# Substitutions in a minibinder against a NIPSNAP domain-containing protein

We start with a 70-residue minibinder lying against the strands of its target, a NIPSNAP domain-containing protein.

The target: MLRSRRNQILMSFNFWPQIQPRSGSNIYELRSYTLRPGTLYEWGNCWAKAIKFRQTNNEPVAGFFTQIGHLYCVEHMWGYKDLQTRKETREAAWSRPGWDECVSNTVALTRHMHSSILIPTPFSPLQ

The starting design: DMYDDLVKIVKKIIKKHGLKPTEQFAIKLLVFDEDTGEEYEFVILFPPNPDGDDDDDYIKKQQLLANKNN

The binder's first strand pairs with the target's N-terminal strand, with the first helix alongside. Its second strand covers target Phe64, Met77 and Leu118, and its third runs along target Leu118 to Thr121. Every structure and outcome here is a model's prediction, plausible but untested. Residues belong to the binder unless I assign them to the target, and each trial starts from the baseline, the best design so far.

1. We begin with aspartate in place of Ile13 and asparagine in place of Leu64. So, this variant versus the baseline: it is predicted to bind more weakly. In the helix, Asp13 adds a hydrogen bond to target Asn7. In the third strand, Asn64 makes backbone hydrogen bonds to target Thr121 and Ser124, which leucine only grazes. Losing two hydrophobic side chains may cost more than those bonds return.

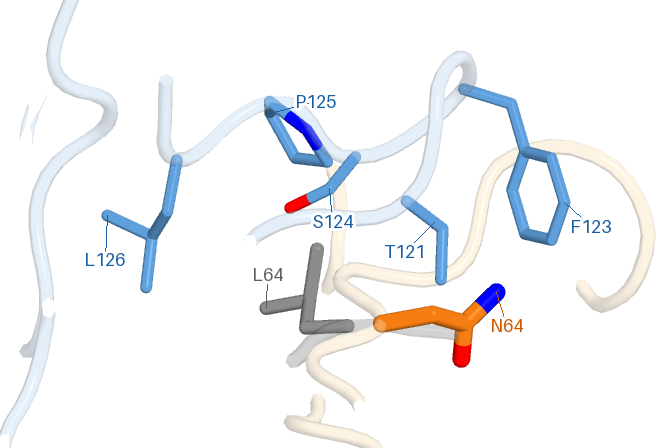
Asparagine (orange) in place of Leu64 (gray), with target residues including Thr121, Phe123 and Ser124 in blue. In every panel, a dashed line is a polar contact in that particular model; some don't hold up in repeat predictions, and the text doesn't count them.

2. If you put aspartate in place of Glu34, predicted binding stays about the same. Either loop residue pairs its backbone with target Met1 and forms a salt bridge with target Arg3, so the shorter acid seems sufficient. We keep glutamate.

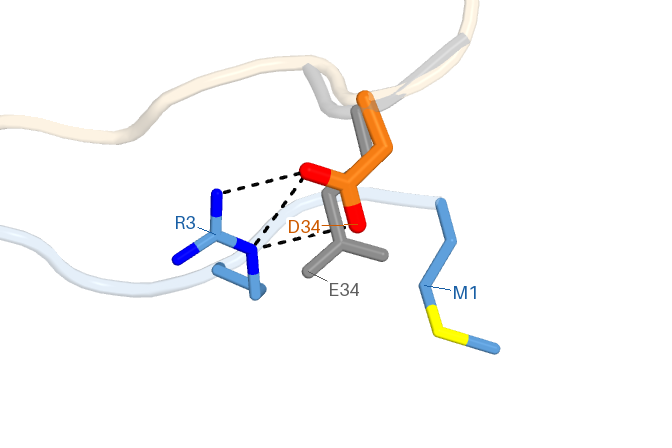
Aspartate in place of Glu34, beside target Met1 and Arg3.

3. Isoleucine in place of Leu64 is predicted to be affinity-enhancing. Where leucine hardly reaches the target, Ile64 makes backbone hydrogen bonds to target Thr121 and Ser124 and rests against target Phe123. Isoleucine branches close to the backbone, which suits a strand, and it may secure the bonds we saw with asparagine while staying hydrophobic. This becomes the baseline.

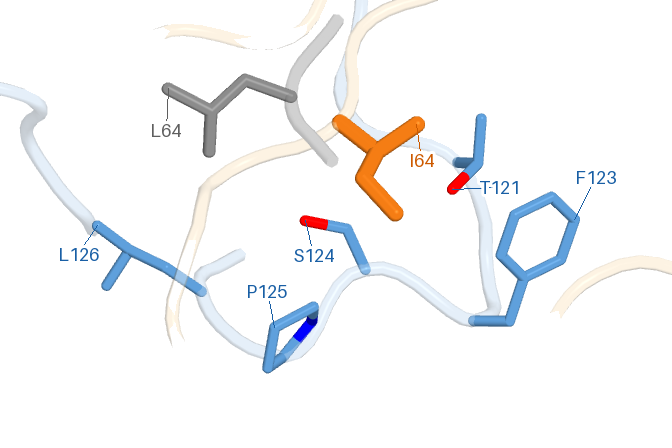
Isoleucine in place of Leu64, near target Thr121, Phe123 and Ser124.

4. With phenylalanine in place of Tyr3 and leucine in place of Val31, the modelled interface is much less stable. Phe3 adds contact with target Thr121, and Leu31 with target Ser4, but the helix's Met2 and Leu6 lose target Phe123. Either the missing hydroxyl or the bulkier strand residue could be shifting the helix.

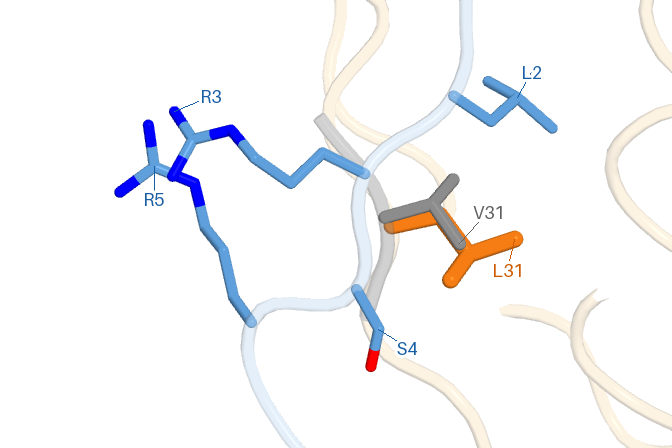
Leucine in place of Val31, alongside target Leu2 through Arg5.

5. Now take lysine in place of Leu29 and valine in place of Asp33. Against the baseline, the variant is expected to bind far more weakly. The original residues, both in the first strand, touch target Asn7 and Leu2, respectively. The variant cannot be placed reliably, so we have no new contacts to explain the result.

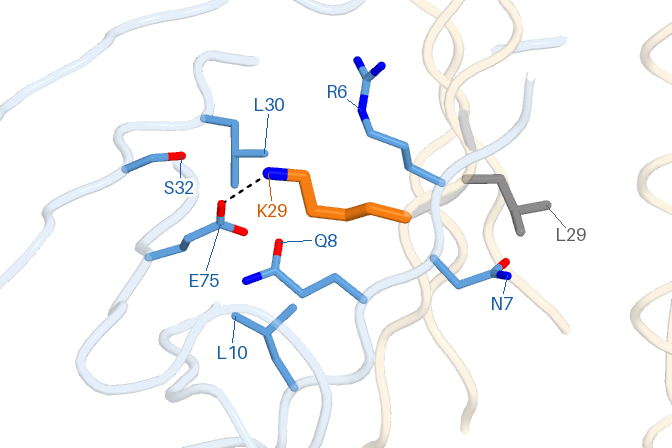
Lysine in place of Leu29, with target Arg6, Asn7 and Gln8 among the residues drawn.

6. Put tyrosine in place of Leu30, and computed binding is roughly unchanged. Both pair through the backbone with target Arg5 and Arg6 and lean on the latter, suggesting that the backbone does much of the work here. Leucine stays.

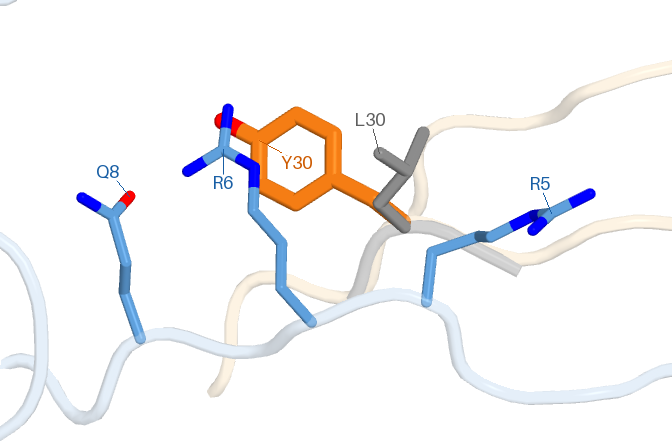
Tyrosine in place of Leu30, beside target Arg5, Arg6 and Gln8.

7. The variant with phenylalanine in place of Gln63, proline in place of Ala66 and lysine in place of Asn67 is predicted to be affinity-lowering. Phe63 trades hydrogen bonds for packing against target Ile19 and Pro125, and Lys67 meets target Leu118. Position 66, however, loses its backbone bond to target Ile119. Proline has no amide hydrogen to donate, making it my suspect, though this trial does not isolate it.

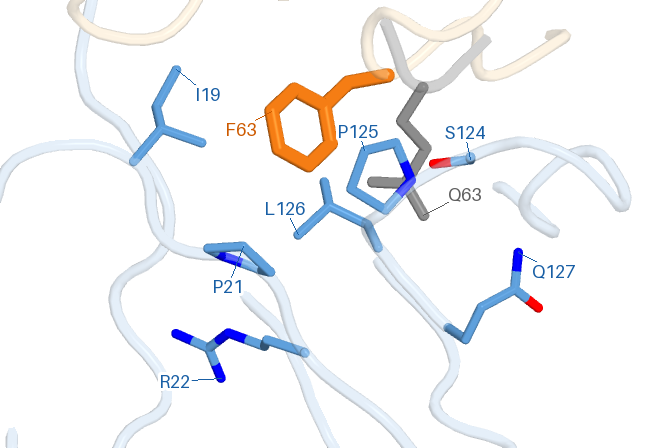
Phenylalanine in place of Gln63, near target Ile19, Pro125 and Leu126.

8. With valine in place of Phe32 and, again, phenylalanine in place of Gln63, the modelled interface is plausibly more stable. Val32 keeps the backbone bond to target Arg3 and shifts its packing there from target Arg5. Phe63 gives up glutamine's bonds to target Arg22 and Leu126, this time making a backbone bond to target Thr121. Valine's preference for strands may help, but we cannot divide the credit. Both substitutions enter the baseline.

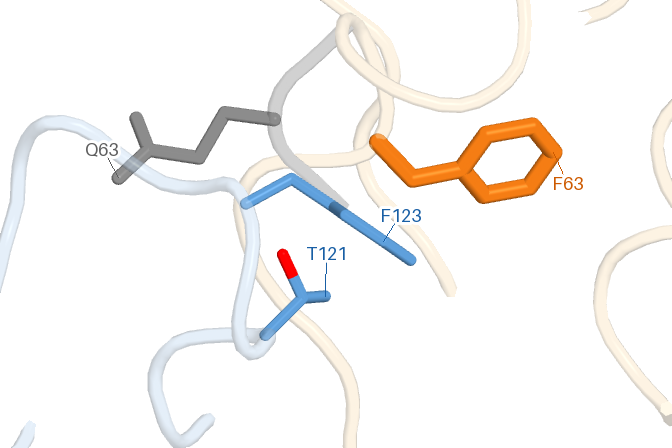
Phenylalanine in place of Gln63, near target Thr121 and Phe123, with the old binder laid onto the new pose.

9. Next come phenylalanine in place of Leu19, glutamine in place of Val32 and methionine in place of Phe63. So, versus the baseline: weaker predicted binding. The loop residue at 19 moves from target Ile9 to target Met11, Gln32 hydrogen-bonds to target Arg3 and Arg5, and Met63 lies against target Ile19, Pro21 and Leu126. These contacts do not explain the decline, though in the helix Tyr3 loses target Phe123 and Leu6 loses target Leu2.

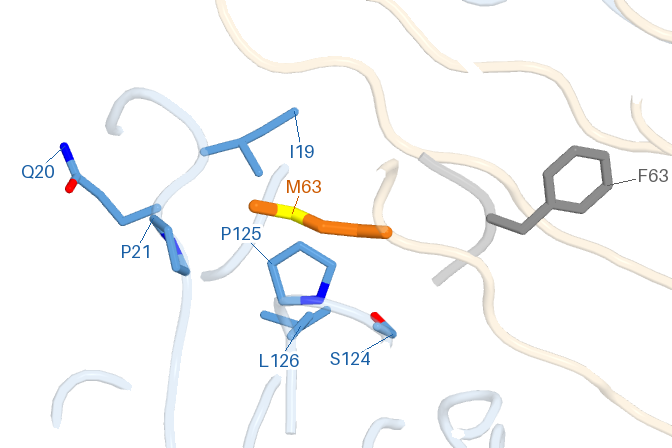
Methionine in place of Phe63, near target Ile19, Pro21 and Leu126, with the old binder laid onto the new pose.

10. If you put serine in place of Lys28 and aspartate in place of Asn67, predicted binding drops sharply. Lysine reaches from the first strand to form a salt bridge with target Glu75 and a hydrogen bond with target Ser32. Short, uncharged serine keeps only the backbone pairing with target Gln8. Asp67, meanwhile, loses asparagine's hold on target Ile117 and Leu118. Either loss could matter.

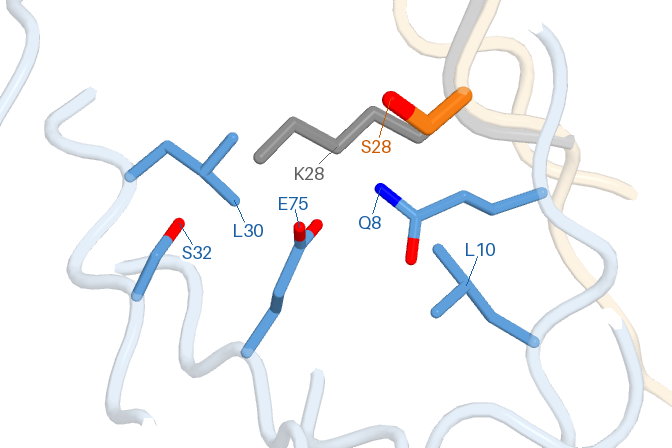
Serine in place of Lys28, facing target Gln8, Ser32 and Glu75.

11. Methionine in place of Leu6, with glutamine in place of Glu39, is predicted to be strongly affinity-lowering. Met6 still touches target Leu2. In the second strand, though, neutral glutamine gives up the salt bridge to target Arg5 and only brushes it. I suspect the lost charge, without being able to rule out methionine.

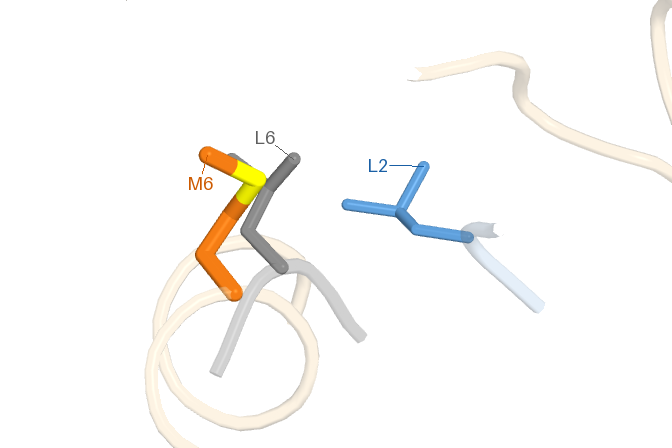
Methionine in place of Leu6, beside target Leu2.

12. With alanine in place of Val31, the modelled interface is plausibly less stable. Valine sits against target Arg3, whereas alanine scarcely reaches that strand. Leucine here was also part of a losing variant, so valine's intermediate size and branching may be the fit this spot prefers.

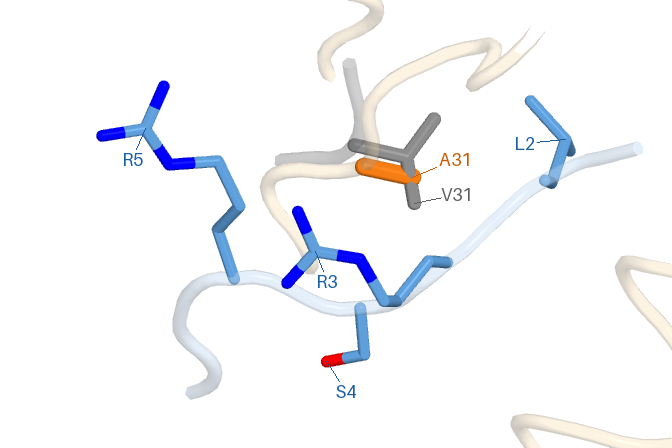
Alanine in place of Val31, alongside target Leu2 through Arg5.

13. So, lysine in place of Pro50 versus the baseline: they are expected to bind about equally. Neither loop residue makes a lasting contact with the target, which probably explains the indifference. We keep proline.

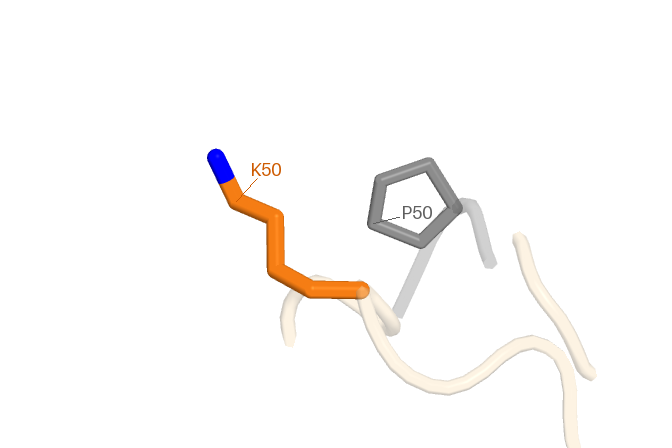
Lysine in place of Pro50, with the old binder laid onto the new pose and no target residue close enough to draw.

14. If you put leucine in place of Pro21, valine in place of Gln62 and isoleucine in place of Lys68, predicted binding goes up. None of the old residues holds the target steadily, nor does Leu21. But Val62 pairs its backbone with target Leu126 and touches target Pro125, while Ile68 pairs with target Ile117 and nestles against it and target Ile119. Together they seem to extend the third strand's pairing at both ends, with hydrophobic support. All three substitutions carry forward.

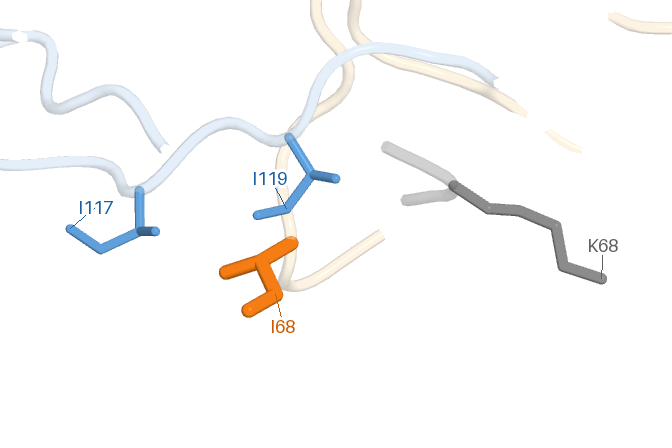
Isoleucine in place of Lys68, beside target Ile117 and Ile119, with the old binder laid onto the new pose.

15. With phenylalanine in place of Met2, valine in place of Ala26 and tryptophan in place of Phe42, the modelled interface is far less stable. Val26 retains target Leu10 and Phe64, and Trp42 retains target Thr121. In the helix, however, position 2 loses target Phe123, and Leu6 loses both target Leu2 and Phe123. All three replacements are larger, so crowding is a possible cause.

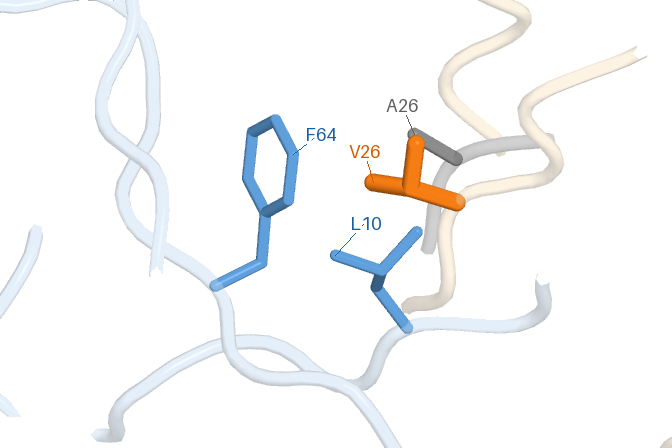
Valine in place of Ala26, facing target Leu10 and Phe64.

16. Tryptophan in place of Phe46 is predicted to be affinity-lowering. Either ring, in the second strand, merely grazes target Ile19, and neighbouring Leu45 actually gains contact with that residue. The contacts leave this result unexplained.

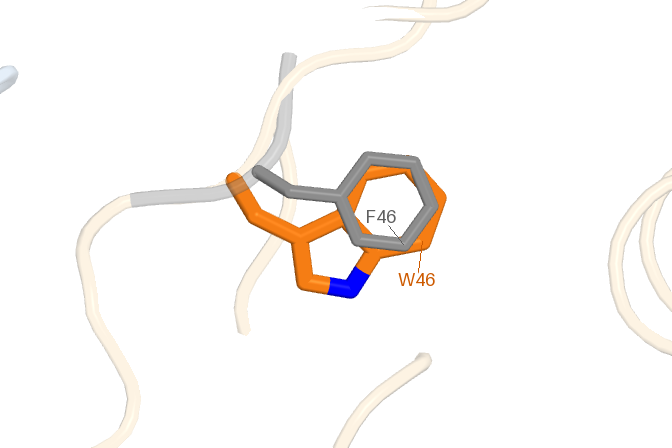
Tryptophan in place of Phe46, with no target residue close enough to draw.

The best design is therefore the one from trial 14, carrying Leu21, Val32, Val62, Phe63, Ile64 and Ile68. Its interface is modelled with confidence, and it is predicted to bind far better than the start.

The final design: DMYDDLVKIVKKIIKKHGLKLTEQFAIKLLVVDEDTGEEYEFVILFPPNPDGDDDDDYIKKVFILANINN

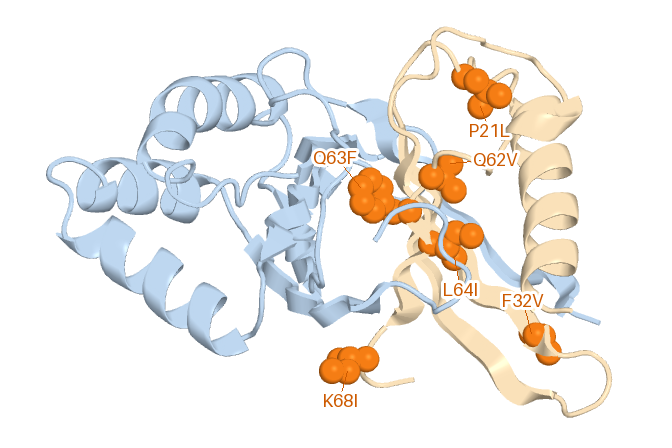
The final complex, with the target pale blue, the binder pale orange and the side chains that differ from the start as orange spheres.

What does this target want? The predictions favor backbone pairing along two stretches, target Met1 to Leu10 and target Ile117 to Leu126. Along the first, they favor compact valines at binder positions 31 and 32. Along the second, they favor branched hydrophobic residues at 62, 64 and 68, with Phe63 finally settling against target Ile19, Pro21 and Tyr28. Of these, only Val31 and Ile64 are supported by single substitutions.

They also favor keeping complementary charges: Lys28 for target Glu75, Glu39 for target Arg5, and either acid at 34 for target Arg3. Hydrophobic helix residues cover target Leu2 and Phe123, while positions 30 and 50 tolerate the replacements tried.

The predictions argue against alanine at 31 and tryptophan at 46. Less directly, through combined substitutions, they argue against removing the salt bridges, putting proline into a paired strand, or adding bulk at 2, 26, 31 and 42.